The binder covered a mixed surface of a pathogenicity island protein from Enterobacterales, made up of one face of a helix, several strands and the neighbouring loops. It was a minibinder of 64 residues arranged in three helices.

Target sequence: MLSKLKKIPLLDNVRISTGDGCLLMEIEERAARGYLCTLSLVLAIFLDTLENFPLETVRYITNVLAGCQGTHDYALQLTQDGGWLCCYYGKNMAAEIMAVELEKHLALTRYLASVIACQVKTERGK

Starting binder sequence: SEEEKIKEAKKYRGKMLKLFIEYLNTGNKEYLKEIKKIYEEGKDVLELVYGHVFFFLSYIFKNL

The two are predicted to dock like this:
Amino acid sequence: MLSKLKKIPLLDNVRISTGDGCLLMEIEERAARGYLCTLSLVLAIFLDTLENFPLETVRYITNVLAGCQGTHDYALQLTQDGGWLCCYYGKNMAAEIMAVELEKHLALTRYLASVIACQVKTERGK
Amino acid sequence: SEEEKIKEAKKYRGKMLKLFIEYLNTGNKEYLKEIKKIYEEGKDVLELVYGHVFFFLSYIFKNL
Repeated sequence: MLSKLKKIPLLDNVRISTGDGCLLMEIEERAARGYLCTLSLVLAIFLDTLENFPLETVRYITNVLAGCQGTHDYALQLTQDGGWLCCYYGKNMAAEIMAVELEKHLALTRYLASVIACQVKTERGK
Repeated sequence: SEEEKIKEAKKYRGKMLKLFIEYLNTGNKEYLKEIKKIYEEGKDVLELVYGHVFFFLSYIFKNL
């Protein structure tokens, strides 16, 4: 898996975390993490800090992601470290195919990050 | 087969996602309890595809 990810031009500095054994990387200056599962790889791309996810924002994002359910299993992950856009990738997916899907993943991340940034600039419910 | 397990995991995830949306719309914590029940039913296949850290649900369950 590590050698496959290092072939993907979008991904920089792919390495294994010494703490929890997940994969650490960057995608076009965004922090990203990889979680190896039995049947898949789950990639998480950073959206924003945790304080920028009030209930209304979580609801909007969740509804957007639900609209993708027929084609992609995107999920919002909220942790102490922030909000992350997650998607699973087949364990045996070719690196070239993975790169195409990752571009879509990044594009959605950028869209959602811009929405969050816009909502942070405007007053909204908590 | 692996394809069948992935399909099953997606089915559990879809049910949980619908319930999470209902929780977000209503504030009714009974939806979170139902999500937890579905997670326990599908845990084995969900972990195969989405891992031991079930991202948003781990956070949600801490807030139950």

All structures and outcomes described here were computed predictions, and none was measured in an experiment. Each candidate was built on and compared with the baseline, the best design up to that point. Target residues are identified as such, and all others belong to the binder.

## Candidate 1: positions 21 and 51

The replacements were Ile21 to Ala and Gly51 to Pro. Ile21, in the first helix, grazed target Thr62, Asn63 and Ala66, while Gly51, in the loop before the third helix, brushed target Cys37. Predicted binding moved upward, and this candidate became the baseline.

Pro51 packed against target Tyr35, Cys37 and Val42. Ala21 kept the same light contacts, and nearby Asn25 gained a hydrogen bond to target Asn63. Added loop packing or a closer approach of the helix could have contributed.

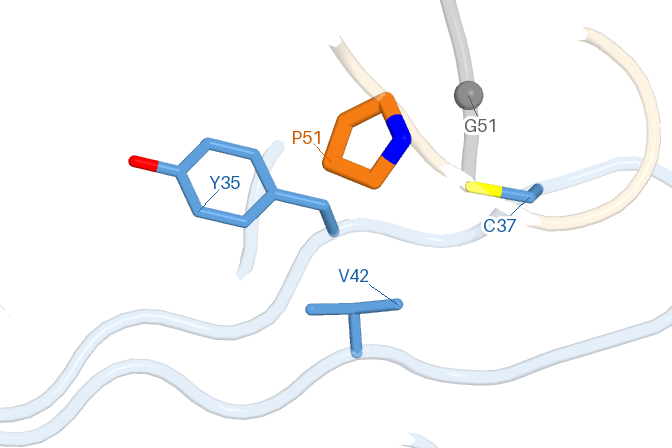
Gly51 to Pro beside target Tyr35, Cys37 and Val42, with the old residue gray, the new one orange and target residues blue. Each close-up shows one of several predicted models, with close polar atoms joined by dashes; a bond that most other predictions lack is treated as absent in the text.

## Candidate 2: positions 10, 24 and 48

This candidate combined Lys10 to Arg, Leu24 to Tyr and Leu48 to Ser. Lys10 formed a salt bridge with target Asp73 and touched target Tyr88. Leu24 lay against target Val58, Arg59 and Thr62, and Leu48, ending the second helix, against target Thr38 and Leu39. The predicted outcome for binding was a large decline.

No reliable bound arrangement emerged. Crowding by tyrosine or lost packing at serine was plausible, but no contacts were available to confirm either.

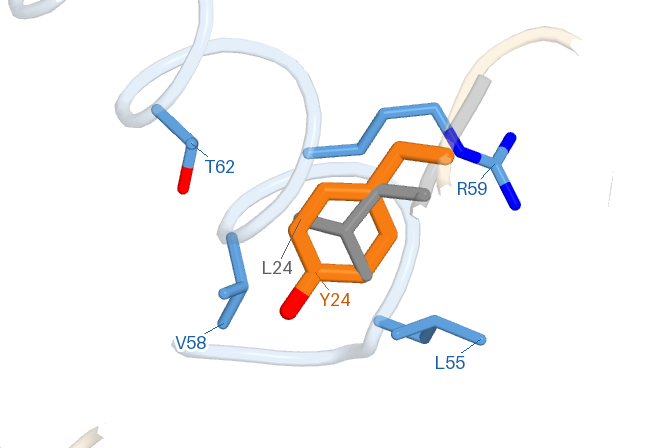
Leu24 to Tyr with target Leu55, Val58, Arg59 and Thr62.

## Candidate 3: positions 17, 21 and 51

Leu17 to Met, Ala21 to Leu and Pro51 to Gly were made together. Leu17 rested on target Leu65 and Ala66, Ala21 skimmed the same helix, and Pro51 covered target Tyr35, Cys37 and Val42. The set was predicted to be unfavorable for binding.

Met17 and Gly51 made only faint contacts. Leu21 packed against target Thr62 and Asn63, but the Asn25 hydrogen bond disappeared, suggesting that bulk here interfered with it.

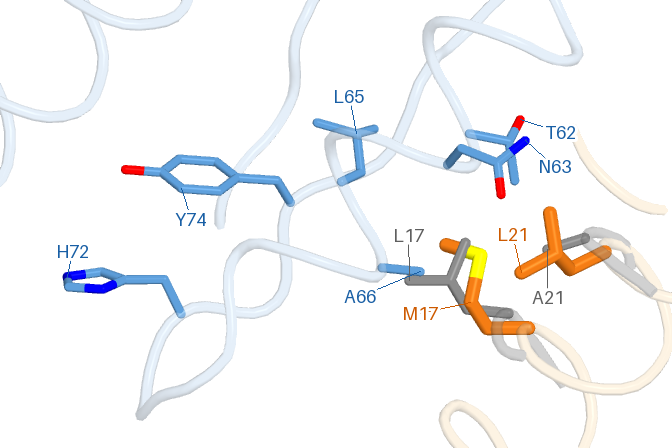
Leu17 to Met and Ala21 to Leu near target Thr62, Asn63, Leu65 and Ala66.

## Candidate 4: positions 13, 21 and 51

Arg13 to His accompanied Ala21 to Val and Pro51 to Gly. Arg13, in the first helix, hydrogen-bonded to the backbone of target His72 and Tyr74, and the other two sat as before. The computed verdict was that binding worsened.

His13, probably too short to reach, lacked those bonds. The proline packing and the Asn25 hydrogen bond were also lost, leaving several possible causes.

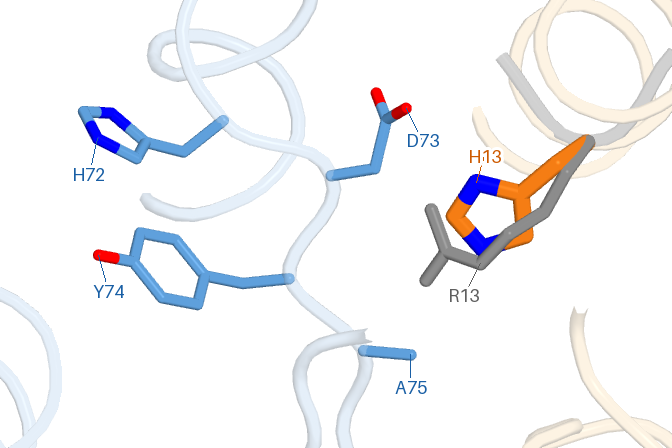
Arg13 to His with target His72, Asp73, Tyr74 and Ala75.

## Candidate 5: positions 24 and 48

The replacements were Leu24 to Asp and Leu48 to Ser. Besides packing, both leucines made backbone hydrogen bonds, the first to target Arg59 and the second to target Thr38 and Leu39. Modelled binding strength seemed far lower than for the baseline.

The binder could not be placed with confidence. Small polar side chains may have removed too much hydrophobic contact, although neither was tried alone.

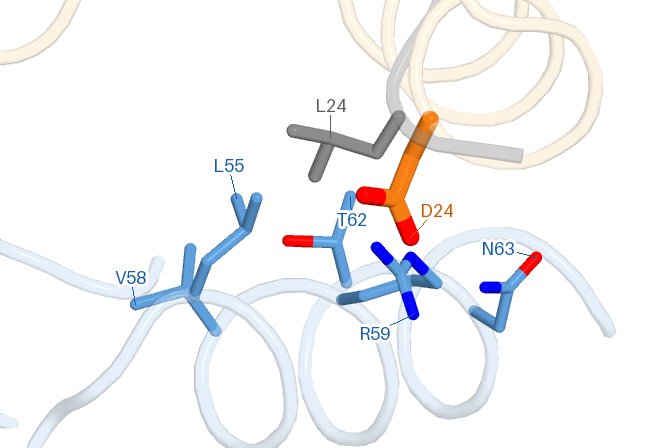
Leu24 to Asp, laid onto the earlier pose, near target Val58, Arg59 and Thr62.

## Candidate 6: positions 5, 17 and 20

The first helix received Lys5 to Leu, Leu17 to Tyr and Phe20 to Ile. Lys5 grazed target Leu39, Leu17 met target Leu65 and Ala66, and Phe20 leaned on target Thr62. Taken together, these appeared to disfavor predicted binding.

Leu5 packed against target Leu39, and Tyr17 hydrogen-bonded to the backbone of target Leu76. However, Ile20 scarcely reached target Thr62, and Leu24 left target Val58. Looser packing along the target helix may have outweighed the gains.

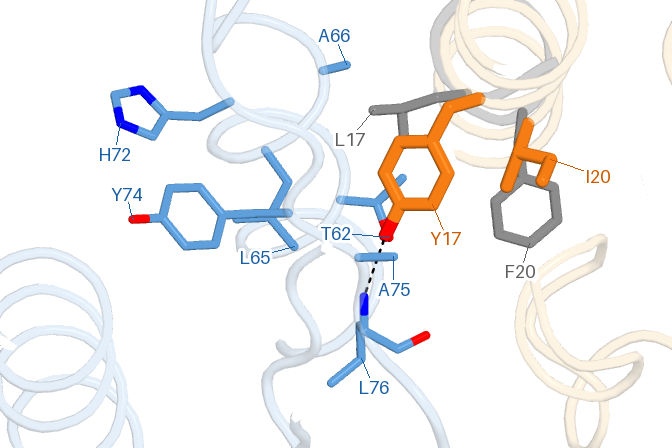
Leu17 to Tyr and Phe20 to Ile near target Thr62, Leu65, Ala66 and Leu76.

## Candidate 7: positions 2, 6 and 24

This candidate carried Glu2 to Ala, Ile6 to Ser and Leu24 to Met. Glu2 and Ile6 touched target Leu39, Ile6 also met target Tyr88, and Leu24 lay on the target helix. Per the model, binding moved downward.

Ala2 and Ser6 only brushed target Leu39, while Met24 exchanged target Thr62 for target Leu55. Lys10 and Val49 lost contact with target Tyr88, so the shorter side chains may have loosened this end of the interface.

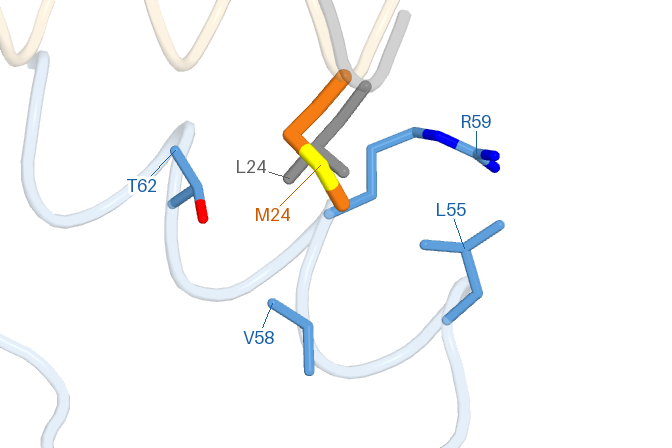
Leu24 to Met with target Leu55, Val58, Arg59 and Thr62.

## Candidate 8: positions 13 and 21

Arg13 to His and Ala21 to Val recurred with Pro51 retained. Arg13 bonded to the backbone of target His72 and Tyr74, and Ala21 lightly met the target helix. The computed outcome for binding was a large decline.

His13 hydrogen-bonded to target Asp73 and Val21 packed against target Thr62 and Asn63, apparently without making up for the lost Arg13 and Asn25 bonds. The contacts did not explain why candidate 4, which also lacked the proline, had suffered less.

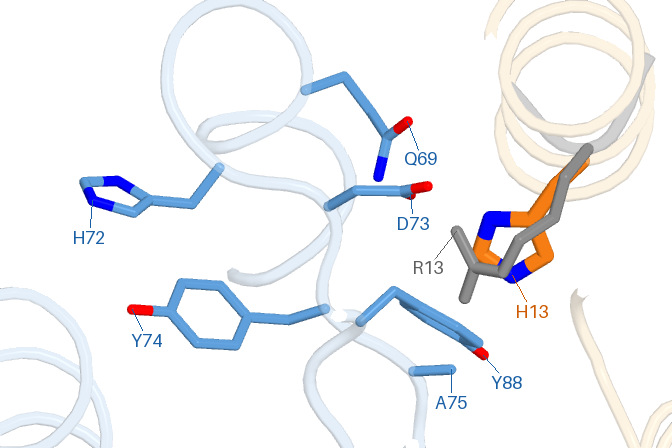
Arg13 to His near target Gln69, His72, Asp73 and Tyr74.

## Candidate 9: positions 21 and 49

Ala21 to Ile, facing the target helix, was paired with Val49 to Met. Val49, in the loop, packed against target Leu39 and Tyr88 and bonded through its backbone to target Ser40. The pair was predicted to be strongly unfavorable for binding.

Met49 kept that bond but shifted its packing to target Ser40. Like leucine and valine, Ile21 coincided with loss of the Asn25 hydrogen bond, again suggesting limited room.

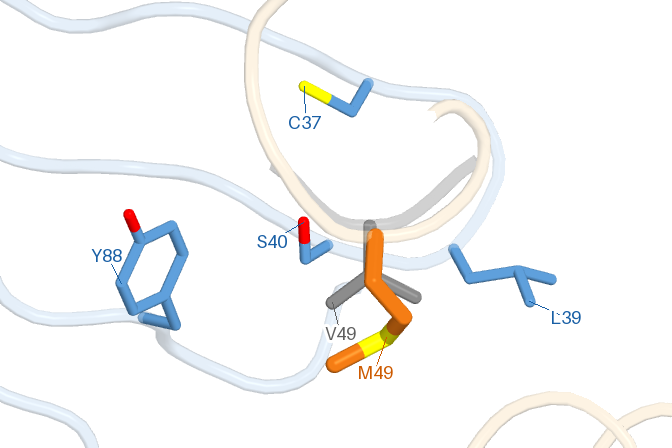
Val49 to Met with target Cys37, Leu39, Ser40 and Tyr88.

## Candidate 10: positions 14, 52 and 61

Gly14 to Arg in the first helix joined His52 to Phe and Phe61 to Glu in the third. None of the old residues contacted the target consistently. The computed verdict was that binding improved, and all three were carried forward.

Arg14 hydrogen-bonded to the backbone of target Gly70, while the others still made no lasting contact. The reach of arginine offered a plausible explanation, although its effect was not isolated.

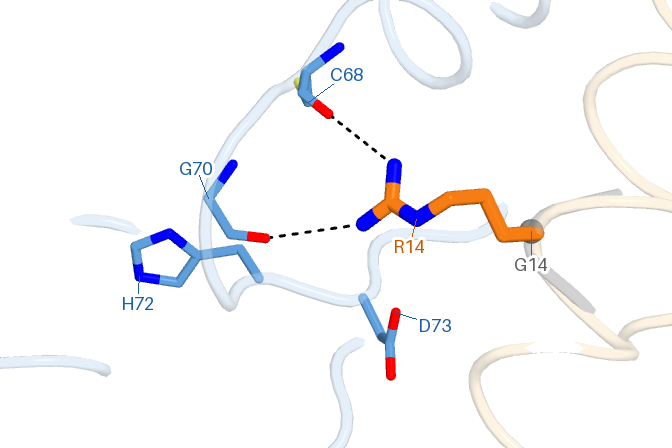
Gly14 to Arg with target Cys68, Gly70, His72 and Asp73.

## Candidate 11: positions 28 and 47

Asn28 to Asp, in the first loop, and Glu47 to Lys, in the second helix, altered residues without persistent target contacts. Predicted binding strength seemed lower than for the baseline.

Neither new residue engaged the target, yet Arg14 lost its bond to target Gly70 and Val53 left target Gln77. The effect was presumably indirect.

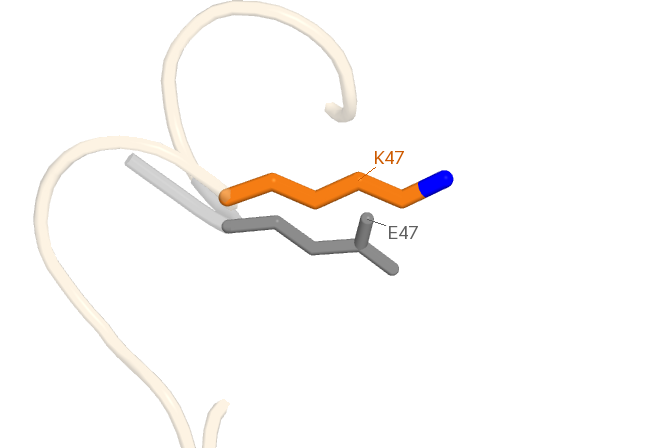
Glu47 to Lys, with no target residue near enough to draw.

## Candidate 12: positions 2 and 59

The replacements were Glu2 to Asp and Tyr59 to Phe. Glu2 rested on target Leu39, and Tyr59, in the third helix, grazed target Leu55. Together they appeared binding-neutral in the model, and the baseline was kept.

Asp2 preserved the contact, while Phe59 made no lasting one. Neither the longer acid nor the tyrosine hydroxyl seemed important.

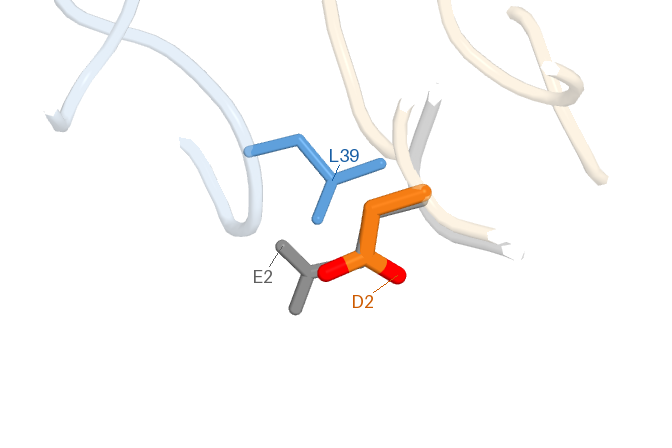
Glu2 to Asp beside target Leu39.

## Candidate 13: positions 48, 50 and 54

This candidate combined Leu48 to Glu, Tyr50 to Gln and Phe54 to Pro. Leu48 paired with target Thr38 and Leu39, Tyr50 hydrogen-bonded to target Asp73, and Phe54 covered target Val42, Ala75 and Cys86. Predicted binding moved sharply downward.

Glu48 retained the backbone bonds and packing, but Gln50 made only glancing contacts and Pro54 none that persisted. Lost aromatic packing, or distortion of the third helix by proline, could have been responsible.

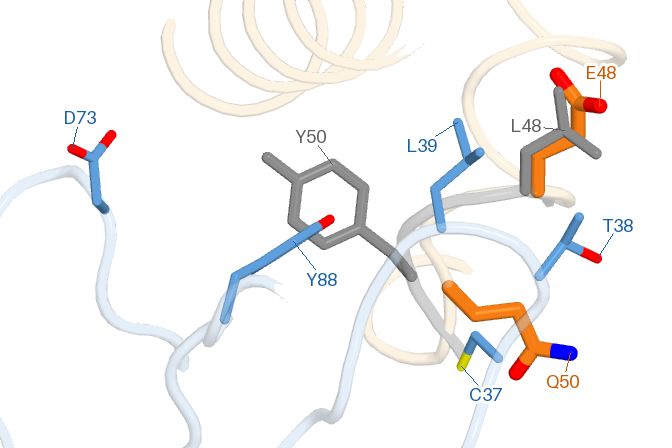
Leu48 to Glu and Tyr50 to Gln near target Thr38, Leu39, Asp73 and Tyr88.

## Candidate 14: positions 2, 47 and 54

Glu2 to Asp, Glu47 to Lys and Phe54 to Lys were introduced. Glu2 touched target Leu39, Glu47 had no regular partner, and Phe54 lay on target Val42, Ala75 and Cys86. The predicted outcome for binding was an improvement, giving a new baseline.

Asp2 kept its contact, Lys47 brushed target Cys37, and Lys54 did not engage the target. Tyr50 now packed against target Tyr88 and Phe52 against target Tyr35, suggesting that the loop region had settled differently. The Phe54 ring was evidently dispensable in this combination.

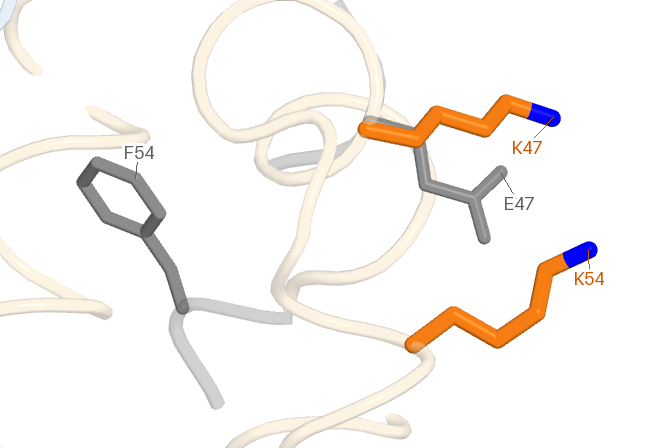
Phe54 to Lys and Glu47 to Lys, with the old binder laid onto the new pose and no target residue near enough to draw.

## Candidate 15: positions 21, 49 and 50

The replacements were Ala21 to Gln, Val49 to Leu and Tyr50 to Phe. Ala21 skimmed the target helix, Val49 bonded to target Ser40, and Tyr50 engaged target Asp73 and Tyr88. The set was computed to be highly unfavorable for binding.

No dependable complex was obtained. Extra bulk at positions 21 and 49 was a possible cause, inseparable here from removal of the tyrosine hydroxyl.

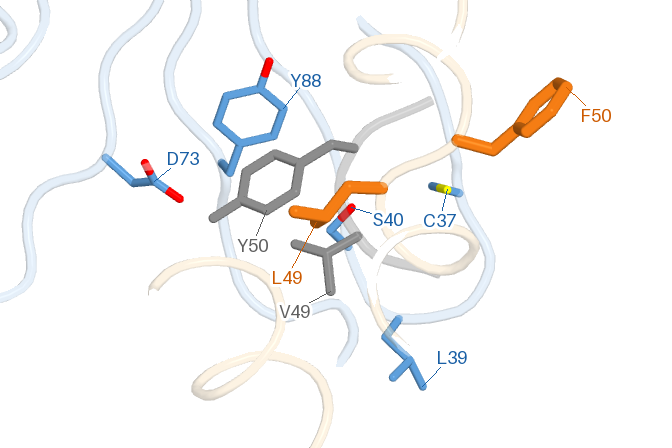
Tyr50 to Phe and Val49 to Leu, laid onto the earlier pose, near target Ser40, Asp73 and Tyr88.

## Candidate 16: positions 47, 48 and 50

Lys47 to Arg, Leu48 to Met and Tyr50 to Gln were made together. Lys47 grazed target Cys37, Leu48 met target Thr38 and Leu39, and Tyr50 contacted target Asp73 and Tyr88. The modelled verdict was that binding worsened greatly.

Arg47 made no stable contact, Met48 kept the partners of leucine, and Gln50 again touched the target only lightly. Both candidates with Gln50 fared badly, which suggested a role for the aromatic ring.

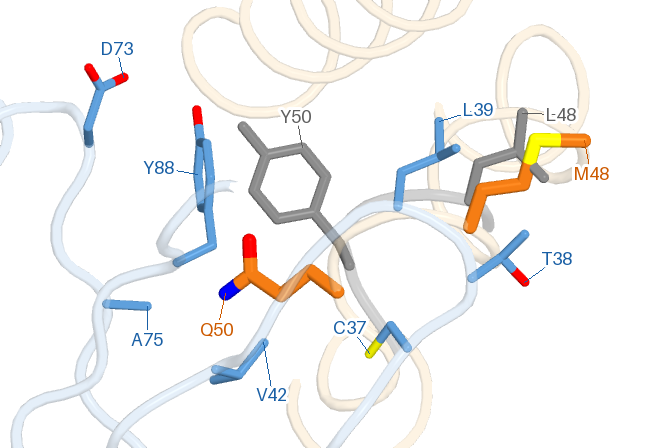
Leu48 to Met and Tyr50 to Gln near target Thr38, Leu39, Asp73 and Tyr88.

## Candidate 17: positions 7, 53 and 57

Lys7 to Glu in the first helix accompanied Val53 to Leu and Leu57 to Ile in the third. None of these positions held a consistent target contact. Predicted binding strength seemed higher than for the baseline, and the replacements were retained.

The new residues also stayed off the target, implying an indirect effect, perhaps through helix packing. Lys5 gained contact with target Leu39, and Arg13 and Arg14 gained hydrogen bonds to target His72. Tyr50 lost its bond to target Asp73, which therefore seemed nonessential.

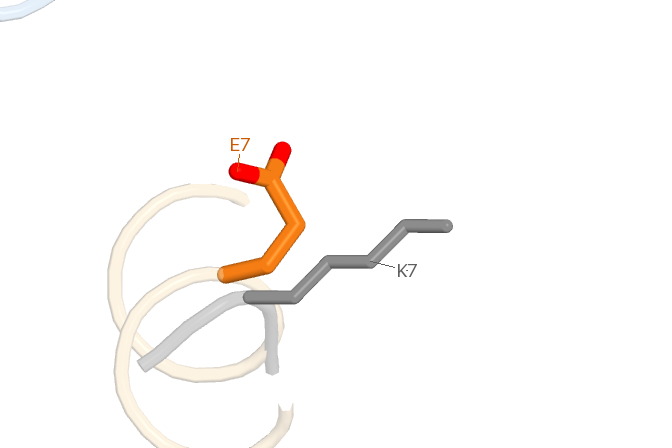
Lys7 to Glu, with no target residue near enough to draw.

## Candidate 18: positions 17, 18 and 21

This candidate carried Leu17 to Phe, Lys18 to Leu and Ala21 to Ser. Leu17 nestled against target Leu65, Ala66 and His72, while Lys18 and Ala21 grazed the target helix. Taken together, these appeared to disfavor predicted binding strongly.

Ser21 hydrogen-bonded to target Asn63 and Leu18 remained peripheral. Phe17 lost the packing of leucine, and Arg14 its salt bridge to target Asp73. The rigid ring may have fitted poorly between the target helix and loop.

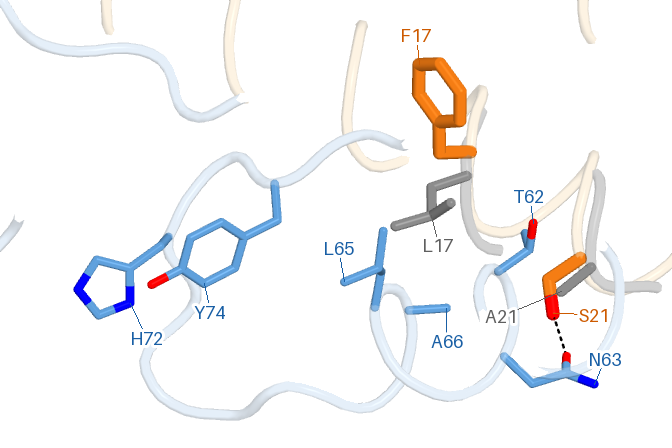
Leu17 to Phe and Ala21 to Ser near target Asn63, Leu65, Ala66 and His72.

## Candidate 19: positions 14, 25 and 51

The replacements were Arg14 to Lys, Asn25 to Asp and Pro51 to Gly. Arg14 engaged target His72 and Asp73, Asn25 hydrogen-bonded to target Asn63, and Pro51 rested on target Cys37 and Val42. Per the model, binding moved steeply downward.

The binder's placement was too uncertain to interpret. Lysine offers fewer hydrogen-bond donors than arginine, aspartate lacks the amide donor, and glycine loosens a loop, so any of the three might have contributed.

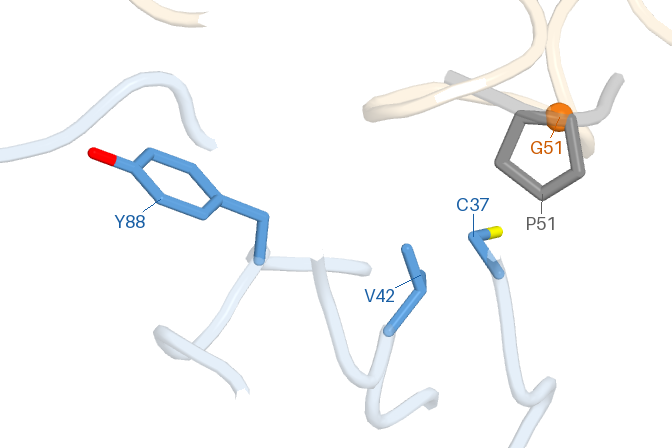
Pro51 to Gly with target Cys37, Val42 and Tyr88.

## Final design and target preferences

Candidate 17 was the best design overall, with predicted binding far better than at the start and a confidently modelled interface. It carried Glu2 to Asp, Lys7 to Glu, Gly14 to Arg, Ile21 to Ala, Glu47 to Lys, Gly51 to Pro, His52 to Phe, Val53 to Leu, Phe54 to Lys, Leu57 to Ile and Phe61 to Glu.

Final binder sequence: SDEEKIEEAKKYRRKMLKLFAEYLNTGNKEYLKEIKKIYEEGKDVLKLVYPFLKFFISYIEKNL

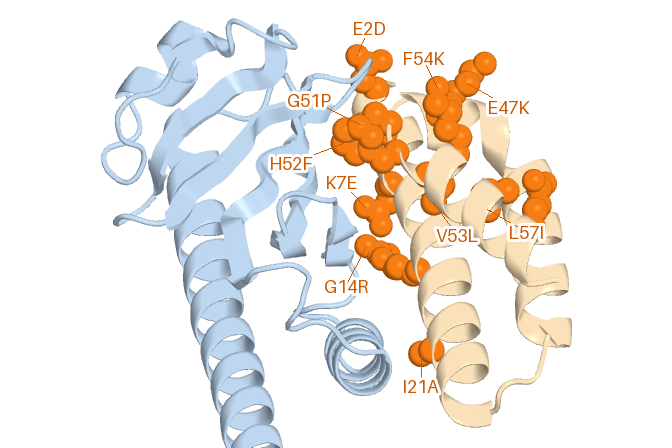
The final complex, with the target pale blue, the binder pale orange and side chains that differ from the start as orange spheres.

Because replacements came in groups, preferences at single positions remained inferences. Along the target helix, the predictions favored leucines at binder positions 17 and 24, retention of Phe20, and a small Ala21 beside the hydrogen-bonding Asn25. At the loop holding target His72 and Asp73, they favored long, positively charged donors, Arg13 and Arg14. Asp2, Lys5 and Ile6 covered target Leu39.

In the second contact region, the predictions favored Leu48 and Val49, whose backbones bonded to target Thr38, Leu39 and Ser40. These were followed by ring side chains: Tyr50 on target Tyr88, Pro51 on target Cys37 and Val42, and Phe52 on target Tyr35.

The predictions disfavored combinations that placed histidine at binder position 13, aromatics at 17, anything larger than alanine at 21, small polar residues at 6, 24 or 48, longer side chains at 49, glutamine at 50 or glycine at 51.